The target is a YgiT-type zinc finger protein, or possibly one domain of it: MENQRDFCTECRRETNYTLKKIKINRTIREKEYAFEITAAFCNECGGEMGIPGLMDYNMKEIDEQYRHSNILQRLECYYG

The starting nanobody, numbered sequentially rather than by an antibody scheme: QVQLQESGGGLVQAGGSLRLSCAASGSIFSQSILGWYRQAPGKQRELVAAIYRSGSTDYANSVKGRFTISRDNAANTVYLQMNSLKPEDTAVYYCNVLYIGVYGDDEDYWGQGTQVTVSS

The two are predicted to dock like this:
Amino acid sequence: MENQRDFCTECRRETNYTLKKIKINRTIREKEYAFEITAAFCNECGGEMGIPGLMDYNMKEIDEQYRHSNILQRLECYYG
Amino acid sequence: QVQLQESGGGLVQAGGSLRLSCAASGSIFSQSILGWYRQAPGKQRELVAAIYRSGSTDYANSVKGRFTISRDNAANTVYLQMNSLKPEDTAVYYCNVLYIGVYGDDEDYWGQGTQVTVSS
Repeated sequence: MENQRDFCTECRRETNYTLKKIKINRTIREKEYAFEITAAFCNECGGEMGIPGLMDYNMKEIDEQYRHSNILQRLECYYG
Repeated sequence: QVQLQESGGGLVQAGGSLRLSCAASGSIFSQSILGWYRQAPGKQRELVAAIYRSGSTDYANSVKGRFTISRDNAANTVYLQMNSLKPEDTAVYYCNVLYIGVYGDDEDYWGQGTQVTVSS
């Protein structure tokens, strides 16, 4: 199994990290959404790490989850 | 912060075509979900088409096969090509820019609307 390494700002050095799925909640146009995104956590301190490319990946994941939820909610959702 | 300007609306005979454009200011356009909505008098605003950052698209069933949404991130512009227009397509069309950020910095912008009128 390959663990990735990057700079941990809390540890102030390069560490191994683990990717985990986390849930973020948003209210968009008066509707509640729970998006699953991927976050990186330092194996040494447990703090969340900023990993190059992860934000772009997560924004695409949010798009797809919003799209899916919005399709399912079209018959329930009304008013602009 | 973000301003949206629709253009391309007007009067057209049934069976005709129009192309709507929406130019956006600001830097979030390329990171946003883009949409065209429409509202006819006495009716609720409805989604017509959406295009996501991945390039995936969604269409209302009533416009599938006739309308095409596209985006040009370099020009900060979203388009709606409308072919085979019907009187039922008559409405004010609104462009929408929806930014959903990872850190809760969501932004939702709407244009002023452009009238499309399809005569029989």

All structures and effects described here are computed predictions about the binding interface, not measurements.

The first variant is I100T/Y103S, in the binder's CDR3. Ile100 rests against the target's Ile28, Ile62 and Tyr66, and Tyr103 against its Met55. The mutations are predicted to compromise affinity severely. No reliable pose emerges, and the starting design remains the current lead. Small polar side chains probably cover these hydrophobic surfaces poorly, though either mutation could be responsible.

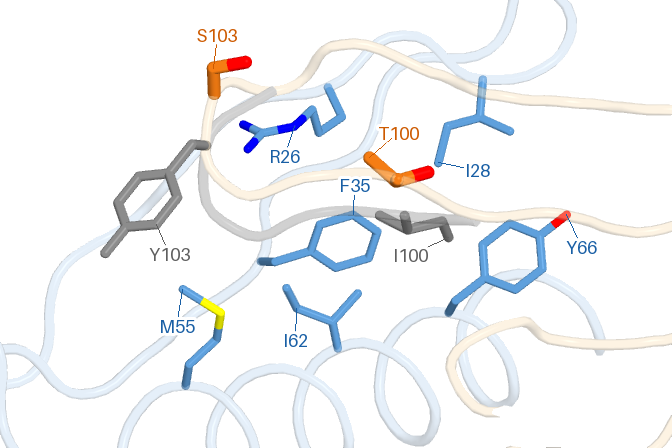
I100T/Y103S overlaid on the earlier pose near the target's Ile28, Met55, Ile62 and Tyr66, with old side chains gray, new ones orange and target residues blue. Here and below, any dashes link polar atoms that lie close in one sampled model; the text follows the consensus of the predictions, so the two can differ.

L98V/D108R also alters CDR3, where Leu98 contacts the target's Ile28 and Tyr66, and Asp108 forms a salt bridge with its Arg29. According to the prediction, this variant binds far worse than the current lead. It cannot be placed with confidence. Valine has less reach than leucine, and arginine would put a positive charge beside another.

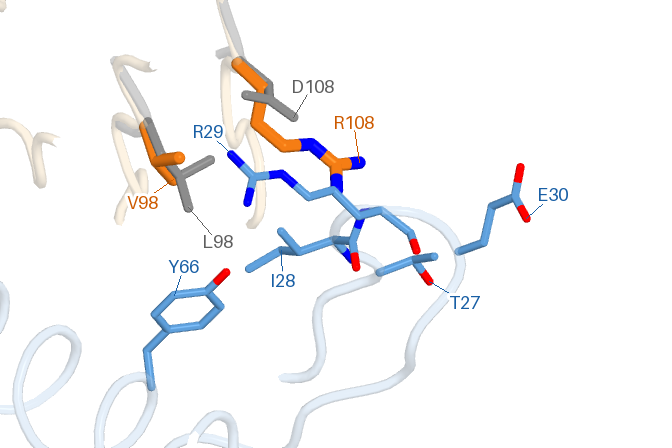
L98V/D108R overlaid on the earlier pose beside the target's Ile28, Arg29 and Tyr66.

D106P replaces a CDR3 aspartate that is salt-bridged to the target's Arg26. It likely favors complex formation, and becomes the current lead. The proline lies against the target's Arg26 and Ile28. Binder Gly101 loses its backbone hydrogen bond to Arg26, but Ile100 now reaches the target's Phe35, Val102 touches its Asn58, and Tyr103 hydrogen-bonds to its Glu48. Proline restricts the backbone, and may settle the loop into a fit worth more than the exposed salt bridge.

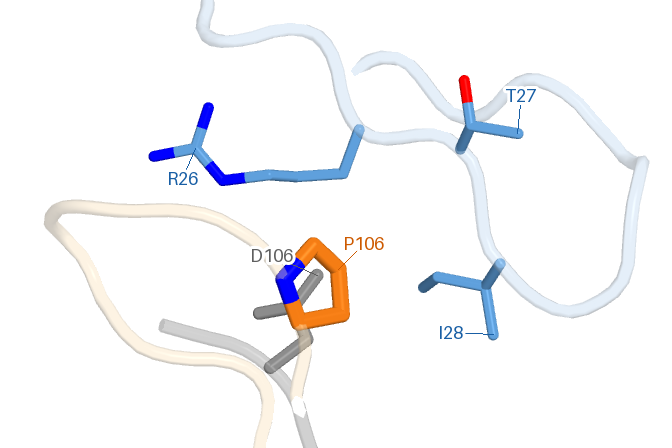
D106P with the target's Arg26, Thr27 and Ile28.

Y99I/V102Y changes two more CDR3 residues. Tyr99 touches the target's Met59, while Val102 sits against its Met55, Asn58 and Met59 and makes a backbone hydrogen bond to its Arg26. Predicted binding deteriorates versus the current lead. Ile99 finds no stable partner. Tyr102 keeps Arg26 and Asn58 and reaches the target's Ile37 and Glu48, but leaves both methionines, whose hydrophobic contact may be the more valuable.

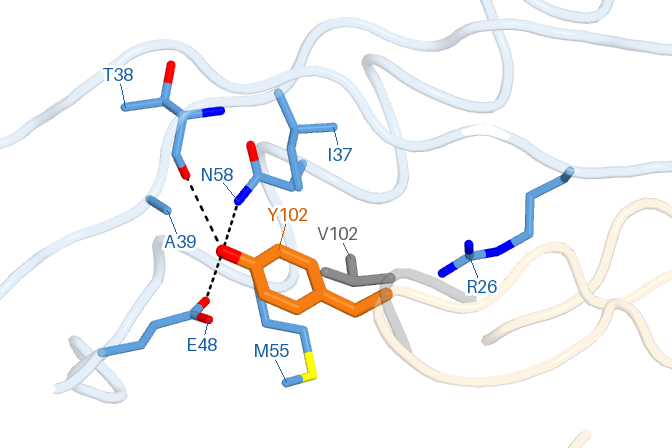
V102Y among the target's Arg26, Ile37, Glu48, Met55 and Asn58.

In Y52H/G101N, the original CDR2 tyrosine leans on the target's Arg67, and the CDR3 glycine grazes its Ile24, Arg26, Met59 and Ile62. Were the binder to take on both mutations, the expected result would be a large loss of binding. His52 keeps Arg67 and hydrogen-bonds to the target's Asp63, while Asn101 makes little contact. CDR3 gains other bonds to Arg26, but Val102 loses its own and Ile100 leaves the target's Phe35. That rearrangement may outweigh the gains.

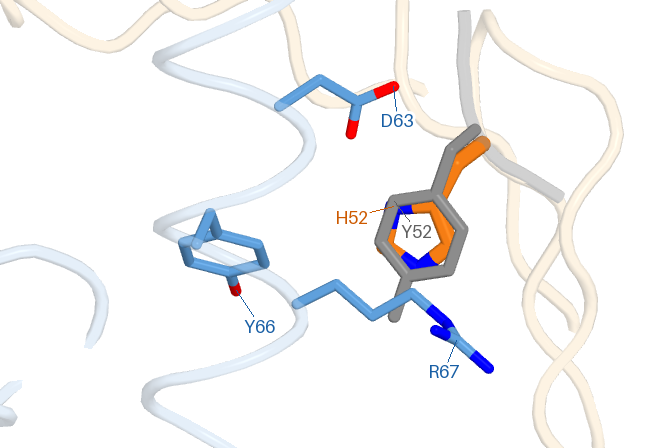
Y52H beside the target's Asp63, Tyr66 and Arg67.

Y52E/L98S replaces the same tyrosine on the target's Arg67, along with the leucine on its Ile28 and Tyr66. For this variant, the predicted strength of binding shrinks sharply. The model finds no trustworthy pose. Although glutamate could pair with arginine, losing both an aromatic ring and a hydrophobic anchor probably costs much more.

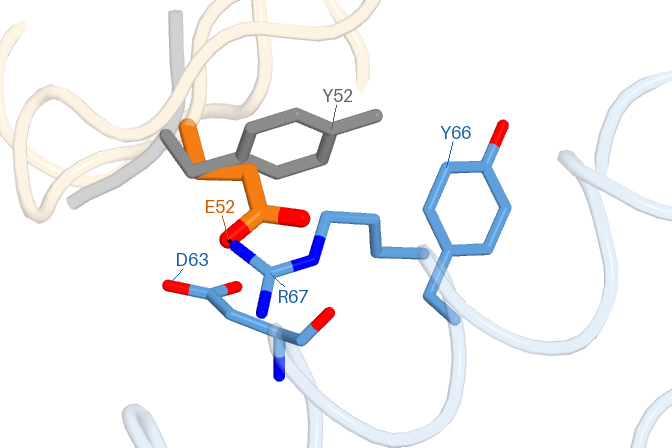
Y52E beside the target's Asp63, Tyr66 and Arg67.

Q31N/Y59H involves CDR1 Gln31, which brushes the target's Asp56 and Met59, and CDR2 Tyr59, which has no lasting contact. The mutations are predicted to spare affinity, and the current lead stays. Asn31 only skims Met59 and His59 remains unengaged, as expected of peripheral positions.

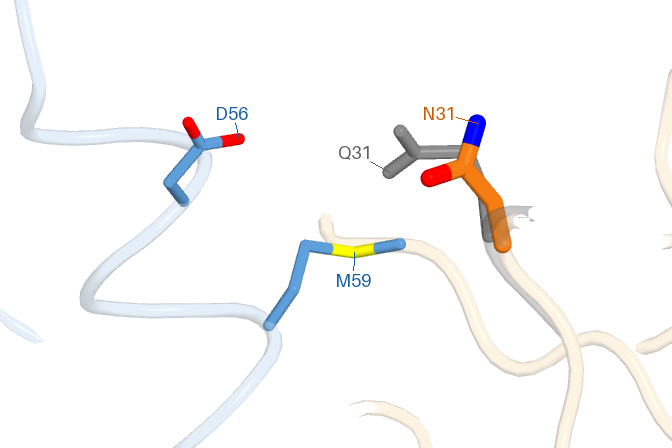
Q31N near the target's Asp56 and Met59.

Y52F/I100F puts phenylalanine in place of the binder's Tyr52, on the target's Arg67, and Ile100, which sits among the target's Ile28, Phe35, Ile62 and Tyr66. The prediction has this variant binding far worse than the current lead. Phe52 touches the target's Asp63 and Arg67, and Phe100 keeps the same neighbors. However, binder Thr57 loses its backbone bond to Arg67 and Pro106 leaves the target's Arg26. The ring at position 100 may be too bulky, though the missing hydroxyl at 52 could also matter.

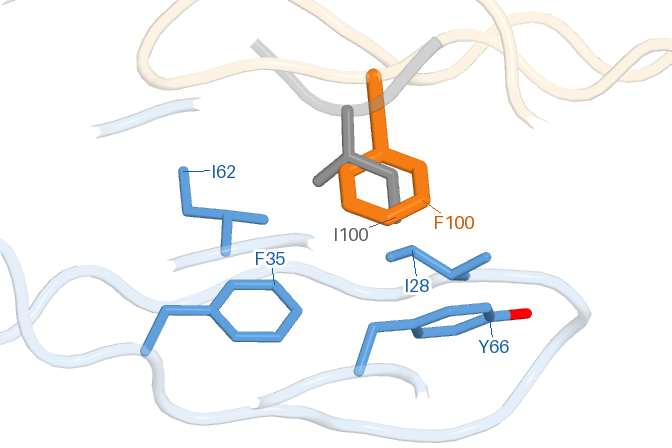
I100F among the target's Ile28, Phe35, Ile62 and Tyr66.

L34V shortens a CDR1 residue with no persistent target contact. It likely leaves complex formation unaffected, and is not carried forward. Val34 makes no steady contact either, so the interface has little reason to respond.

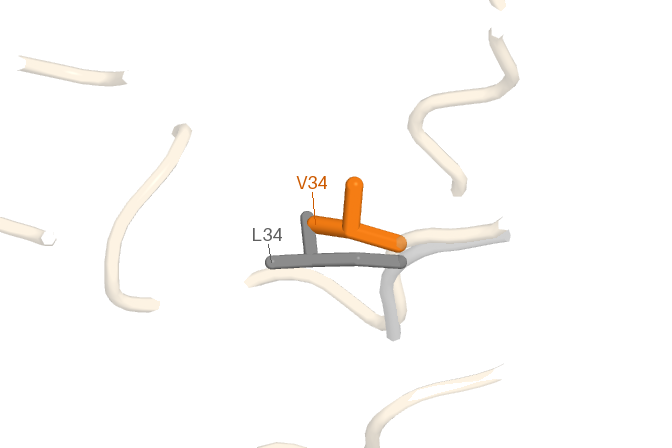
L34V, with no target residue close enough to be drawn.

N96G removes the side chain at the base of CDR3 that hydrogen-bonds to the target's Arg29. Modelled binding falls steeply versus the current lead. No dependable pose remains. This single mutation shows that Asn96 matters, perhaps by holding Arg29, perhaps also because glycine loosens the base of the loop.

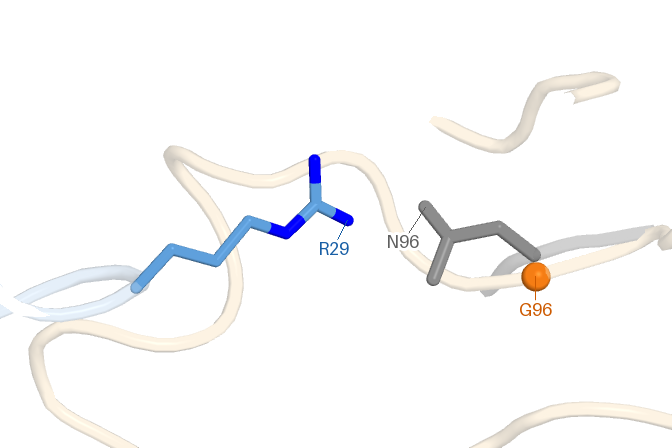
N96G overlaid on the earlier pose beside the target's Arg29.

L98F enlarges the binder's leucine on the target's Ile28 and Tyr66. Were the binder to adopt it, the predicted result would be a major loss of binding. Phe98 keeps both partners and adds the target's Arg29, but framework Trp110 loses contact with that arginine. The ring seems to crowd a site that leucine already fits.

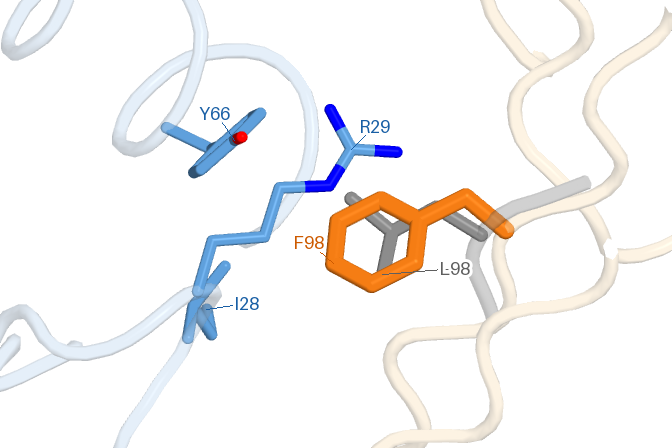
L98F with the target's Ile28, Arg29 and Tyr66.

Y52G/G104R replaces binder Tyr52, on the target's Arg67, and CDR3 Gly104, whose backbone hydrogen-bonds to the target's Arg26. The computed strength of binding declines, so the current lead stays. Both new residues only graze the target, and hydrogen bonds gained elsewhere do not compensate. The missing ring and a positive charge near Arg26 are both plausible causes.

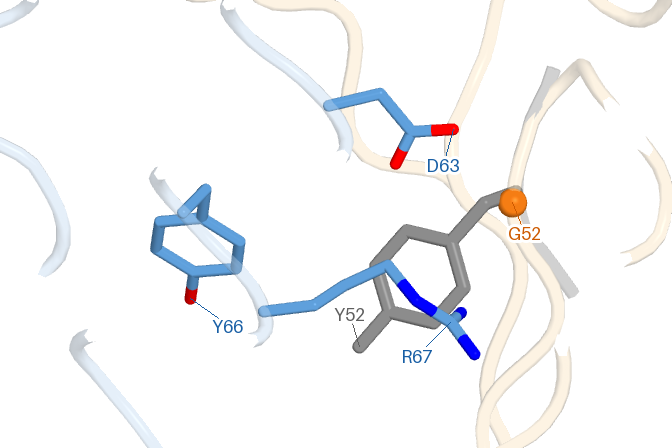
Y52G near the target's Asp63, Tyr66 and Arg67.

D108Y removes the binder's salt bridge to the target's Arg29. The mutation is predicted to compromise affinity. Tyr108 has no steady partner, the pose shifts, and binder Asn96 also loses its bond to Arg29. Unlike the aspartate at 106, this one appears to help position the whole binder.

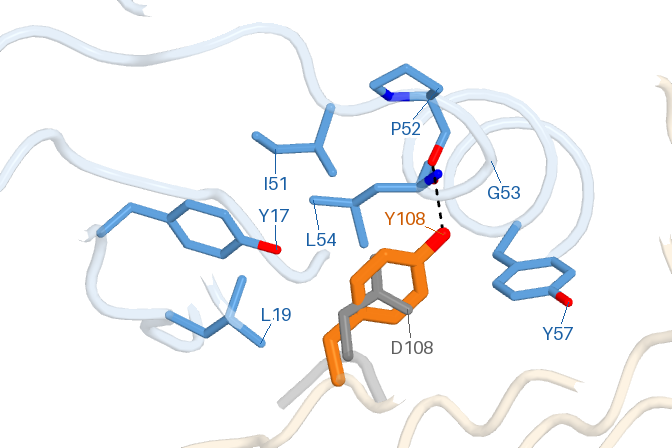
D108Y, with the old binder overlaid on the new pose, near the target's Tyr17, Leu19, Ile51, Leu54 and Tyr57.

R53I/E107L changes CDR2 Arg53, which in the current lead holds the target's Asp63 through a backbone hydrogen bond, and CDR3 Glu107, which has no stable contact. According to the prediction, this variant binds better, and it becomes the current lead. Ile53 keeps the bond and also nestles against Asp63, while Leu107 stays unengaged. Binder Ile33 leaves Asp63, but Ser54 gains a backbone bond to it and Ser56 meets the target's Arg67. CDR2 seems better seated on the helix, although neither mutation is tested alone.

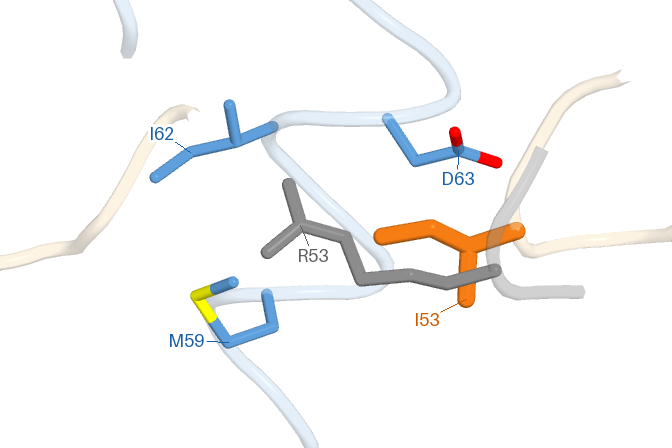
R53I beside the target's Met59, Ile62 and Asp63.

S56E/G101P replaces that CDR2 serine on the target's Arg67 and the CDR3 glycine skimming its Ile24, Arg26, Met59 and Ile62. The pair likely favors complex formation, and is carried forward as the current lead. Glu56 lies against Arg67, and Pro101 touches the target only lightly. Binder Tyr103 packs closer to the target's Glu48, while Thr57 releases Arg67 and Tyr99 releases Met59. The contacts hardly explain the gain; favorable charge near Arg67 or a stiffer CDR3 may contribute.

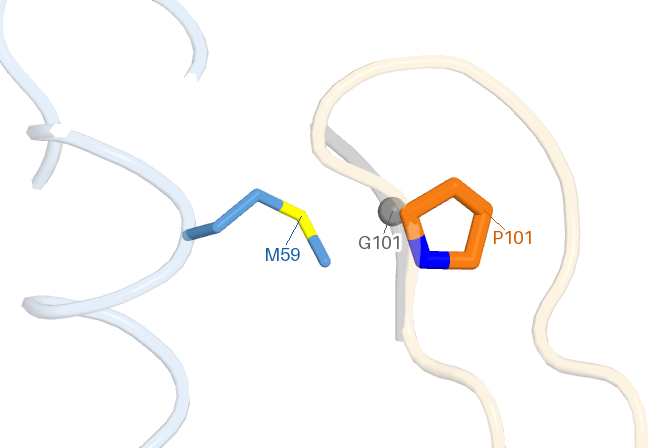
G101P near the target's Met59.

Y52K/Y103W alters binder Tyr52, now on the target's Asp63 and Arg67, and Tyr103, which hydrogen-bonds to the target's Glu48 and contacts its Met55. Predicted binding weakens versus the current lead. Lys52 bonds to the target's backbone at Asp63 and Tyr66, but brings a like charge close to Arg67, which binder Glu56 no longer touches. Trp103 reaches the target's Ile24 and Ile37, yet gives up Met55 and the bond to Glu48. Either trade could be costly.

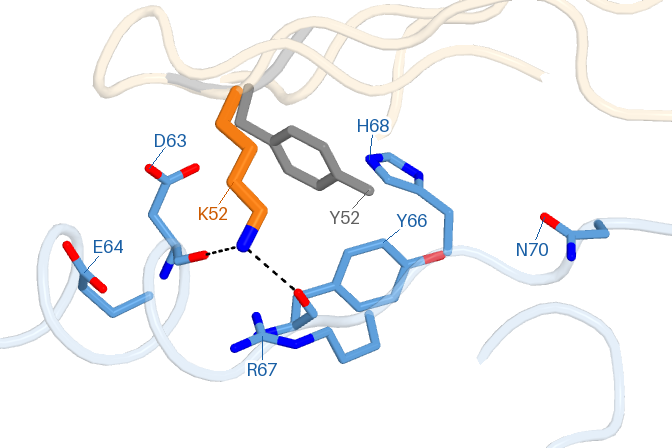
Y52K among the target's Asp63, Tyr66, Arg67 and His68.

L98F/P106R changes the binder's leucine on the target's Ile28 and Tyr66 and its proline on the target's Arg26 and Ile28. With both mutations, the expected result is a large loss of binding. Phe98 keeps its partners, while Arg106 exchanges the proline's packing for a bond to the backbone of the target's Thr27. Binder Ile100 leaves the target's Phe35, and Gly104 releases Arg26. L98F was already damaging alone, so the arginine's share is uncertain.

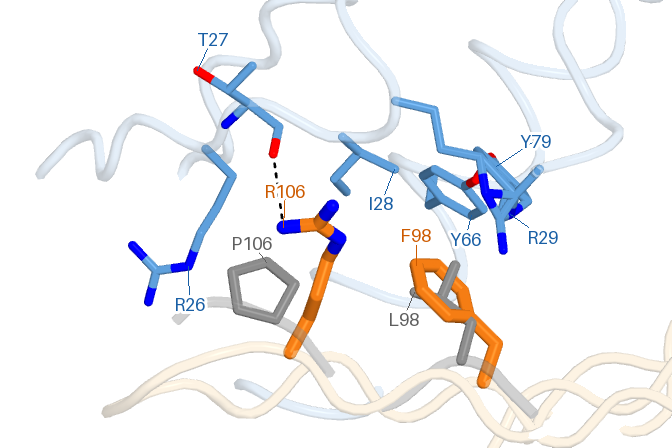
L98F/P106R near the target's Arg26, Thr27, Ile28 and Tyr66.

L98M/I100K replaces both binder residues that share the target's Ile28 and Tyr66, with Ile100 also touching its Phe35 and Ile62. The predicted strength of binding drops drastically. No credible pose is found. Burying lysine's charge among hydrophobic residues is the likelier problem, though methionine may also fit poorly.

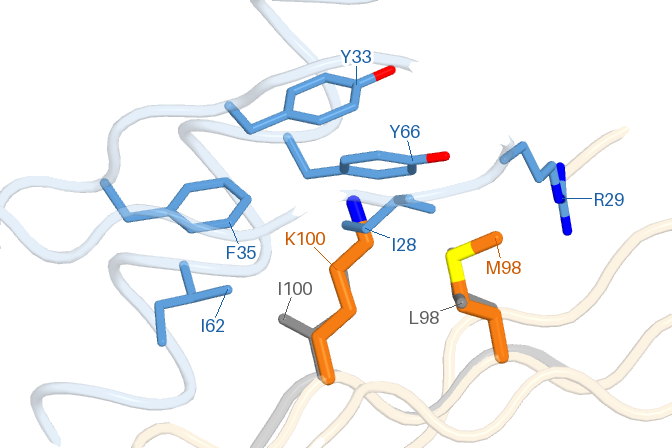
L98M/I100K overlaid on the earlier pose among the target's Ile28, Phe35, Ile62 and Tyr66.

Q31G removes a CDR1 side chain that just brushes the target's Met59. The mutation is predicted to spare affinity, and the current lead stays. Gly31 grazes Met59 too, again suggesting that this position contributes little.

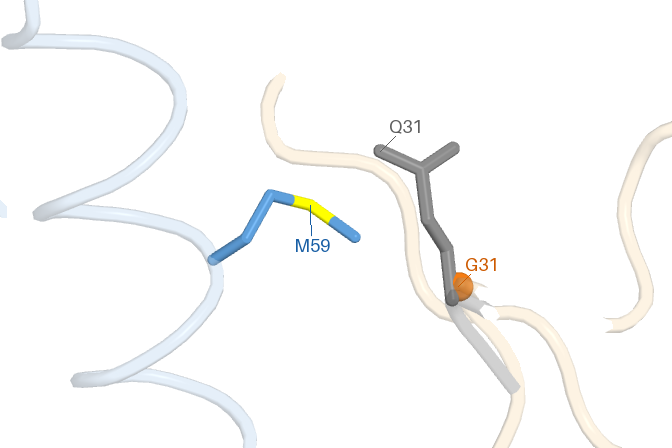
Q31G near the target's Met59.

The best design overall carries R53I/S56E/G101P/D106P/E107L. It has a confidently modelled interface and is predicted to bind far better than the start: QVQLQESGGGLVQAGGSLRLSCAASGSIFSQSILGWYRQAPGKQRELVAAIYISGETDYANSVKGRFTISRDNAANTVYLQMNSLKPEDTAVYYCNVLYIPVYGDPLDYWGQGTQVTVSS

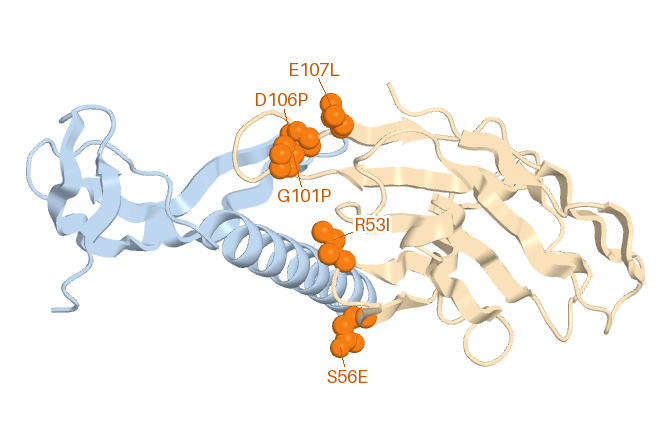
The final complex, with the target pale blue, the binder pale orange and side chains that differ from the start as orange spheres.

The predictions favor a binder that fills the target's hydrophobic patch of Ile28, Phe35, Ile62 and Tyr66 with medium-sized aliphatic side chains, here Leu98 and Ile100. Every variant that changed either fared much worse, although only L98F was tested alone. Beside the patch, the target's Arg29 is best met by the hydrogen bond from binder Asn96 and the negative charge of Asp108, supported by Tyr37 and Trp110.

In the rest of CDR3, the predictions favor proline at 106 against the target's Arg26 and Ile28, and backbone bonds to Arg26 from Val102 and Gly104. Compact Val102 covers the target's methionines, and Tyr103 spans its Glu48 and Met55. In CDR2, they favor keeping Tyr52 against the target's Asp63 and Arg67, with backbone bonds to Asp63 from positions 53 and 54. Ile53, Glu56, Pro101 and Leu107 belong to the favored design, but each arrived with a partner mutation.

The modelled outcomes argue against polar, charged or bulkier residues in the hydrophobic patch, positive charges beside the target's arginines, and any removal of the polar partners of Arg29. Binder positions 31, 34 and 59 tolerate the changes tried, without predicted gain.